# Nanobody variants against a gammaproteobacterial translation initiation factor

The nanobody covers a helical face, the loops beside it and the N-terminal segment of its target, a translation initiation factor from Gammaproteobacteria (the sequence may represent one domain).

Target sequence: MPKETRLVYSTESGRFRSDSASSHPVNPDDSVCRVRRETKGRGGKEATVVWDVPGGEAELKSLGKAIKQRLGTGGSVKDGQIVIQGDHVEPILSFLKDKGFQAKKAGG

Starting binder sequence: QLQLVESGGGLVQAGGSLRLSCTASGSIFLMGWFRQGPGKEREFVAVIEWLIGGTLYVDSVKGRFTISRDNAKNTLYLQMNSLKSEDTAVYYCAARFFGPPSKTYWGKGTRVTVSS

Backbone model:
């Protein structure tokens, strides 16, 4: 049987690998990215958190990097969430929608 | 449905150029090109990480092929210059999207023939 080649990005060397296993559990209602401003546990400084992003860690890191570049700010990806320094809810919503994601402001 | 539609293949003389395109729908994570020459296995040609624009090429095409994208059109391109007979192959667009299922989607391929 012919060996199936897959398009896989590896950050370690930029090499392609076969990747058969990695996905988030997603249903139609959970495929909407959610964006919320947070101040909790940050010494009064604001952050913007993005979650429910479809995909695995490689996908989240890619999206987080794109957001940081667009906004010129810092942030991190941890525990399935993207955390961006500062209050950027509206710019992040616009960016996500422009890139083809469904996205909502969460928490009112 | 997620679909990939390639175009731009054809017959070209050695030293010539062709531009391939591939249009996708959905939230693209990675897109790239593979090719399969006569009697050969499918081989990687180039890839672009969609959101940030990072690229990677197989050594045999570096300096001759350029992968690029148009975000507004969800379209991937491969500019192929200084074509050689060894570049003769069926070229396949490939994509991975955000979200499940976690798999690579393939186009039907577009034929490139480089004559001497």
């Amino acid at each position: 049987m012919p060996k199936e080649t897959r398009l896989v990005y590896s950050t370690e060397s930029g090499r392609f690998r076969s990747d058969s296993a990695s996905s988030h559990p997603v249903n139609p209602d959970d495929s909407v990215c959610r964006v919320r401003r947070e101040t909790k546990g940050r010494g009064g400084k604001e952050a913007t958190v993005v979650w429910d992003v479809p995909g695995g860690e490689a996908e989240l890191k890619s999206l987080g990097k794109a957001i940081k570049q667009r906004l010129g700010t810092g942030g991190s990806v941890k525990d399935g969430q993207i955390v961006i320094q500062g209050d950027h809810v509206e710019p992040i919503l616009s960016f996500l929608k422009d890139k083809g994601f469904q996205a909502k402001k969460a928490g009112g | 449905q997620l679909q990939l539609v390639e175009s731009g293949g054809g017959l070209v003389q050695a030293g010539g150029s062709l531009r391939l395109s591939c249009t996708a729908s959905g939230s693209i994570f990675l897109m790239g090109w593979f090719r399969q020459g006569p009697g050969k296995e499918r081989e990687f040609v180039a890839v672009i990480e969609w959101l940030i624009g990072g690229t990677l090429y197989v050594d045999s095409v570096k300096g001759r092929f350029t992968i690029s994208r148009d975000n507004a059109k969800n379209t991937l391109y491969l500019q192929m210059n200084s074509l050689k007979s060894e570049d003769t192959a069926v070229y396949y667009c490939a994509a991975r999207f955000f979200g499940p299922p976690s798999k690579t989607y393939w186009g039907k391929g577009t034929r490139v023939t480089v004559s001497s």

All structures are predicted, and all binding changes are computed from them rather than measured. Numbering is sequential along each chain and follows no antibody scheme. Each mutant is made from, and compared with, the working design, meaning the best binder so far.

## CDR3 and the aromatic contacts

After P to S at position 100, in the binder's third binding loop (CDR3), predicted binding is on par with that of the working design. The proline rests against target V26, whereas the serine finds no stable partner. The binder shifts, bringing its P101 against target G55 and drawing its L30 off target V8. The V26 contact appears dispensable, and the edit is not kept.

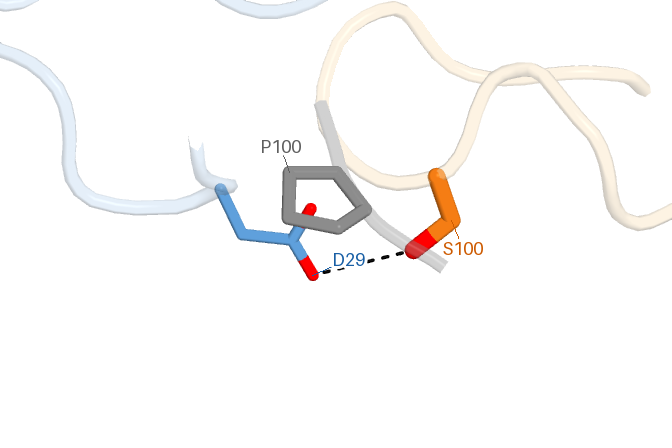
P to S at position 100 near target D29, with the old binder overlaid on the new pose, the old side chain gray, the new one orange and target residues blue. In every panel, a dashed line is a polar contact in that particular model; the text follows the consensus of the predictions, so the two can differ.

The binder is altered by F to H at position 29, in CDR1, and its modelled grip loosens sharply. The phenylalanine lies against A58, E59 and S62 of the target helix, but the histidine mutant cannot be placed with confidence. Histidine keeps a flat ring while being smaller and more polar, which suggests that ring shape alone is insufficient. F29 stays.

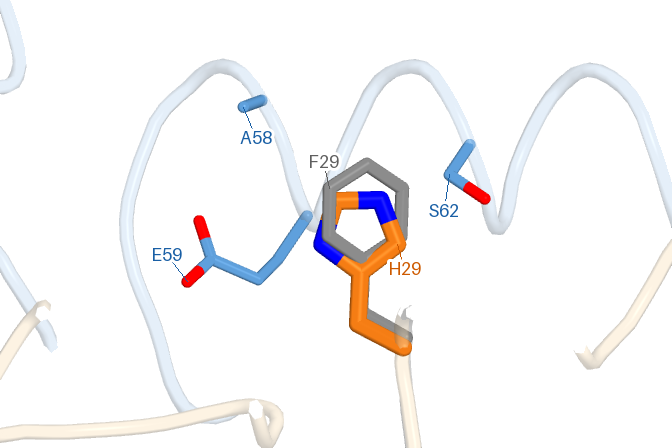
F to H at position 29, with target A58, E59 and S62.

Changing F to T at position 98, in CDR3, greatly reduces predicted binding. The phenylalanine touches target E59 and F101, and no reliable arrangement of the complex emerges with threonine. A short, branched side chain probably cannot span the space between the helix and the neighbouring loop, and the edit is dropped.

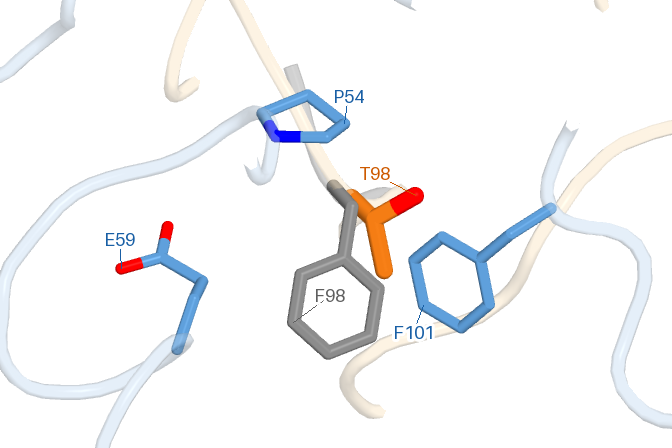
F to T at position 98, overlaid on the earlier pose, with target P54, E59 and F101.

For F to A at position 98, the computed verdict is much worse binding. A methyl group replaces the ring that meets target E59 and F101, and the binder's placement is again uncertain. Alanine adds no polar group, so lost nonpolar bulk is the simplest explanation for both this mutant and the threonine one. F98 is retained.

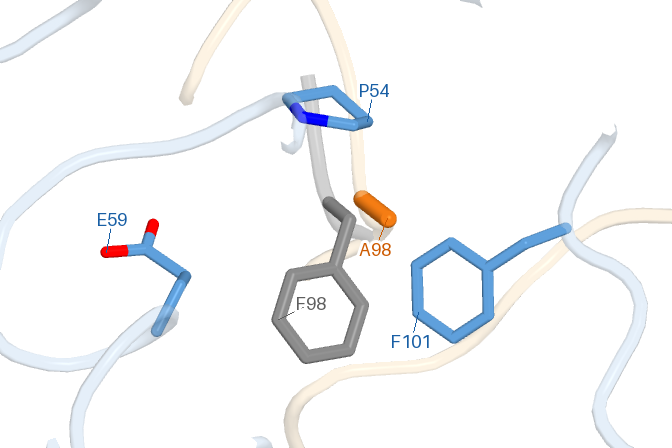
F to A at position 98, overlaid on the earlier pose, with target P54, E59 and F101.

After G to S at position 99, predicted binding is better than that of the working design. The glycine only grazes target P54 and G55, whereas the serine settles against P54. As the pose adjusts, binder P101 meets target G55, binder L30 leaves target L7 and V8, and binder R96 also leaves L7. Serine may help by adding contact surface and restraining the backbone beside binder F98. This mutant becomes the working design.

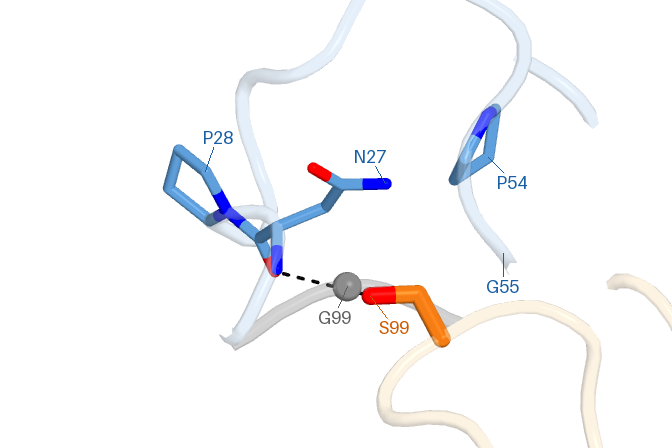
G to S at position 99, with target N27, P28, P54 and G55.

## The helical face and the N-terminal segment

Altering the binder by E to R at position 49, in CDR2, greatly loosens its predicted hold. The glutamate forms a hydrogen bond with target S62, while the arginine mutant has no dependable pose. Reversing the charge and lengthening the side chain probably sacrifices that bond, and may bring like charges together near target K65. E49 stays.

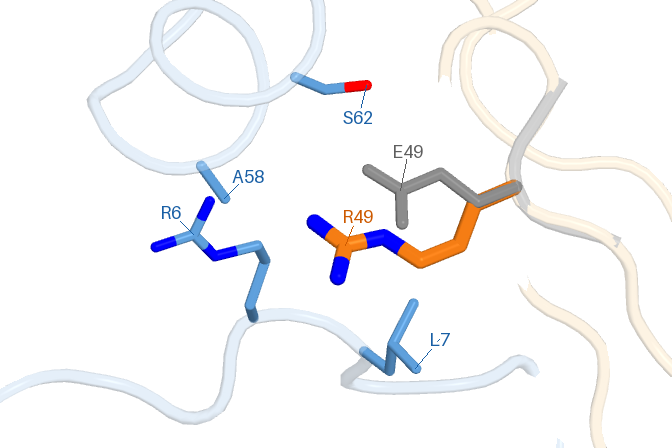
E to R at position 49, overlaid on the earlier pose, with target R6, L7, A58 and S62.

Changing F to N at position 29 reduces modelled binding severely. A small amide replaces the ring covering target A58, E59 and S62, and the prediction no longer settles on a bound arrangement. As with histidine, a polar group seems a poor substitute for broad nonpolar contact with the helix. The edit is discarded.

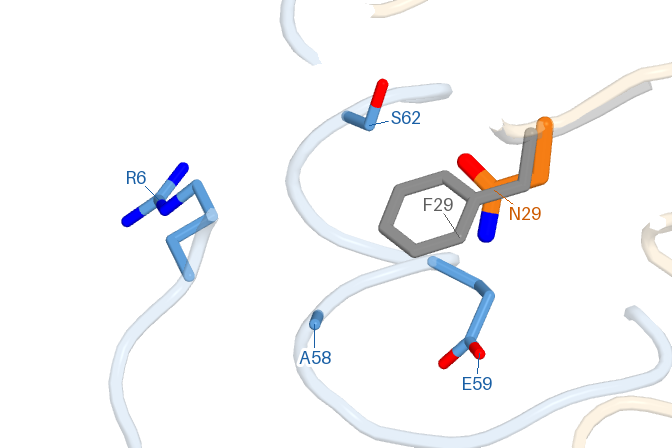
F to N at position 29, overlaid on the earlier pose, with target R6, A58, E59 and S62.

For L to Y at position 30, in CDR1, predicted binding is steady. The leucine has no consistent partner in the working design, and the tyrosine merely brushes target E4 in a shifted pose. The larger ring apparently buries too little surface to matter, and L30 remains.

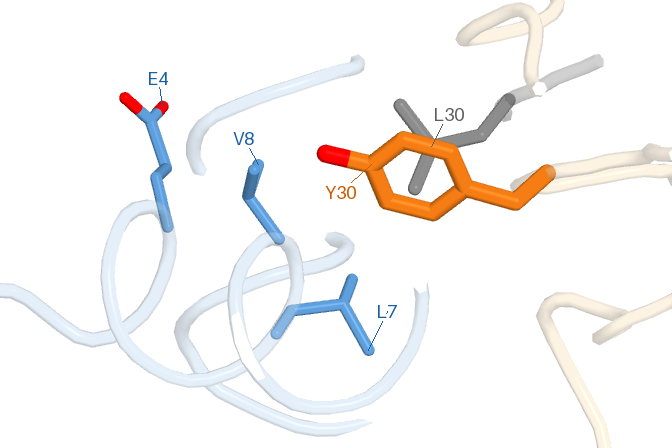
L to Y at position 30, with target E4, L7 and V8.

After L to F at position 30, computed binding roughly matches that of the working design. The binder moves, and the new ring lies against target F16, a contact the leucine lacks. Aromatic pairing is often favourable, but the contacts do not explain why it brings no net gain here. The edit is not carried forward.

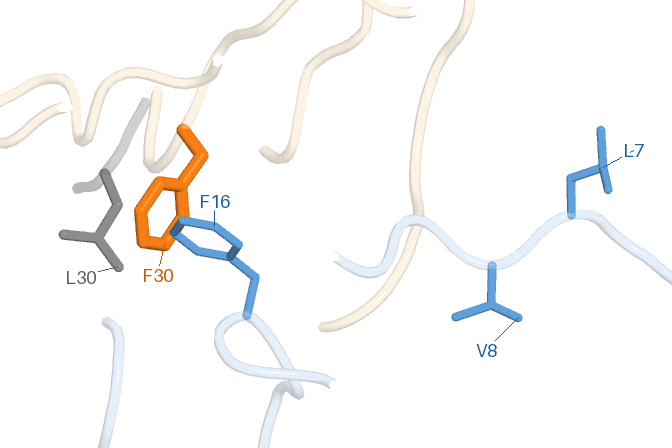
L to F at position 30, with target L7, V8 and F16.

The binder is altered by F to R at position 98, and its expected grip becomes far weaker. In the working design, the ring sits among target V53, P54, E59, L63 and F101, while its backbone forms a hydrogen bond with that of target G55. Arginine yields no trustworthy pose. Although large, it carries a charge that probably suits this mostly nonpolar pocket poorly, even with E59 nearby. F98 stays.

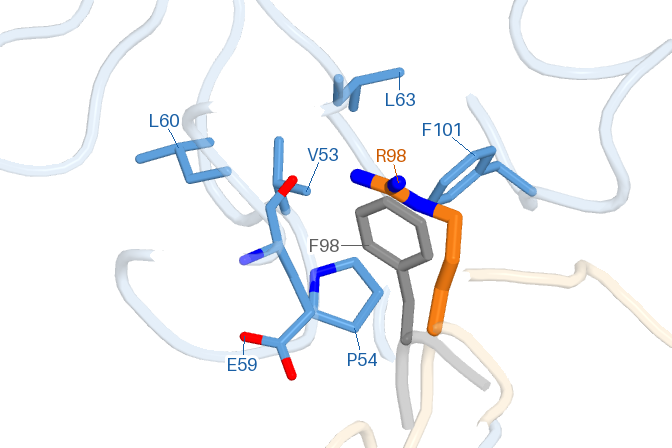
F to R at position 98, overlaid on the earlier pose, with target V53, P54, E59, L60, L63 and F101.

Changing I to R at position 52, in CDR2, sharply reduces predicted binding. The isoleucine leans on target K65 and A66, and the mutant's position on the target is unresolved. A lysine's hydrocarbon stem can support a nonpolar neighbour, whereas its charged tip would plausibly repel arginine. I52 is retained.

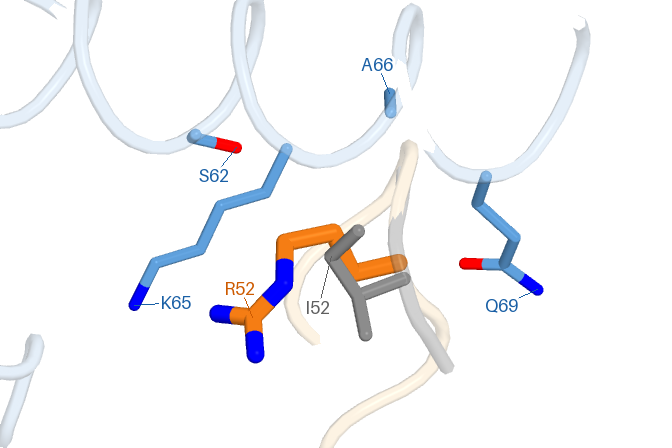
I to R at position 52, with target S62, K65, A66 and Q69.

## The CDR3 tip and CDR1

For P to W at position 100, the computed verdict is improved binding. The proline now only skims target V26, while the tryptophan makes contact with target G56. In the shifted pose, binder S102 gains a hydrogen bond to target E59, and binder P101 leaves target G55. Since serine here makes little difference in the starting design, the benefit may come from the indole's reach rather than from removing proline. The working design now carries S99 and W100.

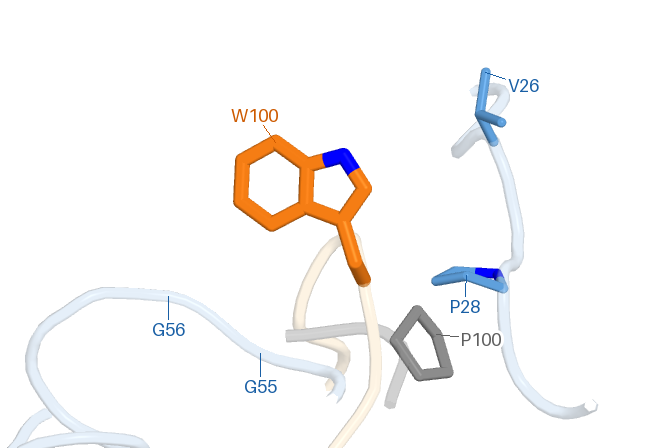
P to W at position 100, with the old binder overlaid on the new pose and target V26, P28, G55 and G56.

After F to V at position 29, predicted binding is worse than that of the working design. The phenylalanine covers target A58, E59 and S62, of which valine reaches only E59. The binder shifts: its E49 trades the hydrogen bond to target S62 for a salt bridge with target K65, its F98 meets target V53, and its S27 leaves target F101. The penalty is milder than for histidine or asparagine in earlier backgrounds, suggesting that both nonpolar character and size count. F29 stays.

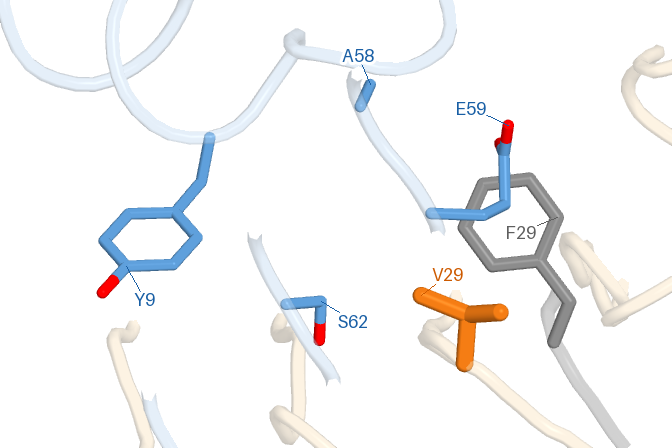
F to V at position 29, with target Y9, A58, E59 and S62.

Altering the binder by L to K at position 30 leaves its modelled grip about as it was. The leucine at this stage touches target Y9, whereas the lysine lies along target F16 and donates a hydrogen bond to the backbone of target R15. The pose moves, bringing binder F44 and L56 against target E12 but also placing binder D59 near that same acidic residue. Repulsion may offset the new contacts, and the edit is not kept.

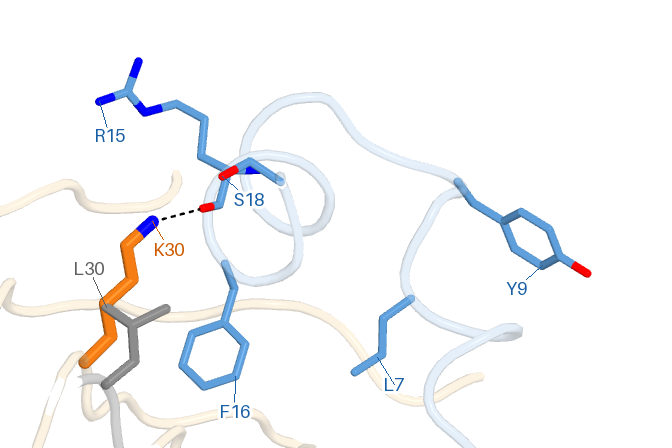
L to K at position 30, with target L7, Y9, R15, F16 and S18.

## The flanks of CDR3

Changing R to V at position 96 does essentially nothing to predicted binding. Both side chains make only glancing contact with target E59, so the arginine's length and charge seem to contribute little in this pose. The working design keeps R96.

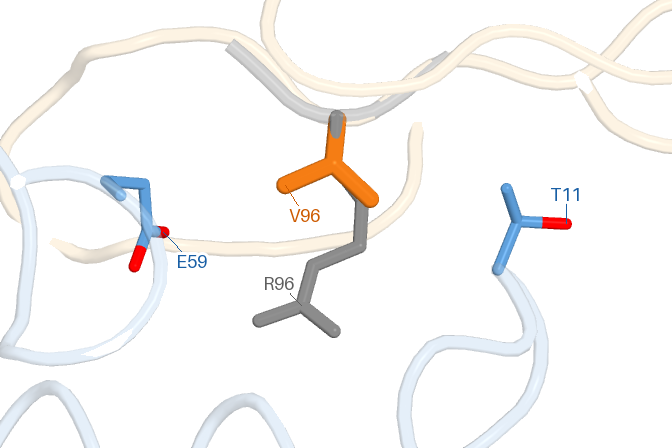
R to V at position 96, with the old binder overlaid on the new pose and target T11 and E59.

For S to H at position 102, the computed verdict is far worse binding. The serine's hydrogen bond to target E59 gives way to faint histidine contacts with target D19 and V26, while binder P101 moves against target G55 and E59. The bulkier ring may force a less favourable loop placement, though the contacts alone do not account for so large a loss. S102 stays.

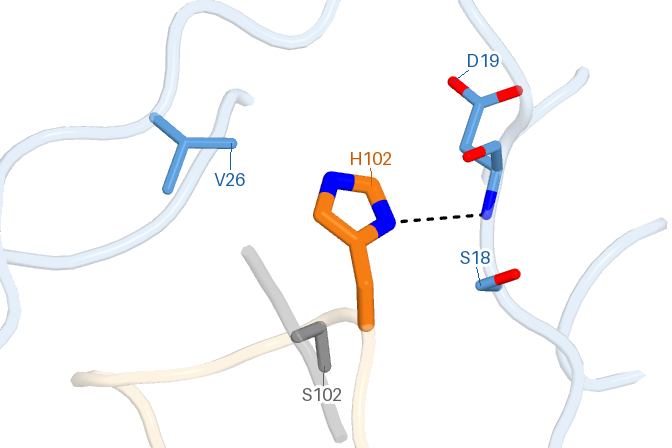
S to H at position 102, with the old binder overlaid on the new pose and target S18, D19 and V26.

After P to R at position 101, predicted binding exceeds that of the working design. The proline rests on target P25, whereas the arginine hardly reaches target V26, so the benefit is probably indirect. Binder S99 gains a backbone hydrogen bond with target G55, binder W100 gains a hydrogen bond to target S31, and binder F44 meets target Y9. Removing proline's constraint may let the loop seat better, even though binder S102 loses its bond to target E59. The edit is kept.

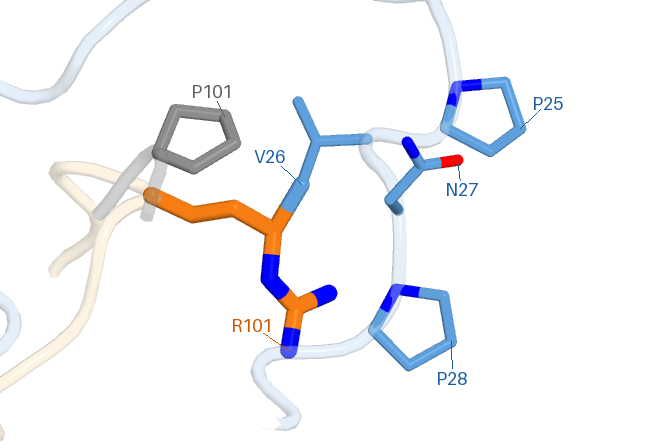
P to R at position 101, with target P25, V26, N27 and P28.

## The assembled interface

The best design overall combines G to S at position 99, P to W at position 100 and P to R at position 101. Its predicted binding is far better than that of the starting binder, and its interface is modelled with confidence.

Final binder sequence: QLQLVESGGGLVQAGGSLRLSCTASGSIFLMGWFRQGPGKEREFVAVIEWLIGGTLYVDSVKGRFTISRDNAKNTLYLQMNSLKSEDTAVYYCAARFFSWRSKTYWGKGTRVTVSS

In this complex, binder S99 forms hydrogen bonds with target D29 and G55. Binder W100 lies against target D52, V53 and P54 and forms hydrogen bonds with target D29 and S31. Target F16 is surrounded by binder L30, F34, V47, A94, R96 and T104. Binder R96 also makes a salt bridge with target D19, so its earlier tolerance of valine may not extend to this design.

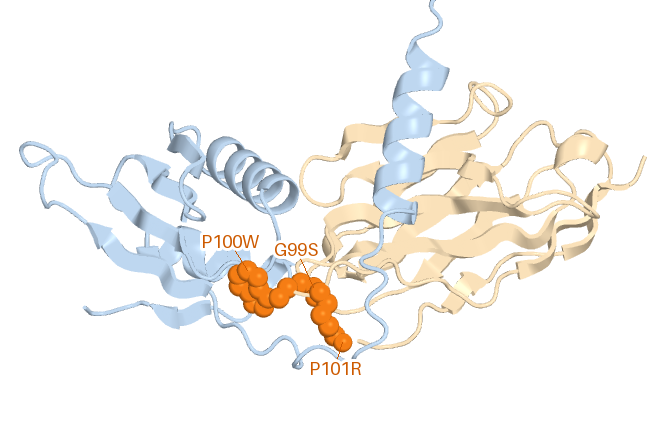
The whole final complex, with the target pale blue, the binder pale orange and side chains that differ from the start as orange spheres.

## What the target wants from a binder

The predictions favour large nonpolar rings at binder positions 29 and 98, both beside target E59, where phenylalanine outperforms every replacement tried. Along the same helix, they favour a hydrogen-bond acceptor at binder position 49, facing target S62, and a nonpolar side chain at position 52, against target K65 and A66. In CDR3, they prefer serine at 99, tryptophan at 100 and arginine over proline at 101, with a small residue retained at 102.

Target F16 is modelled within a largely nonpolar patch of the binder, although position 30 accepts aliphatic, aromatic and basic side chains with little change. The edits to avoid, according to the predictions, are smaller or more polar residues at binder positions 29 and 98, arginine at 49, 52 or 98, and histidine at 102.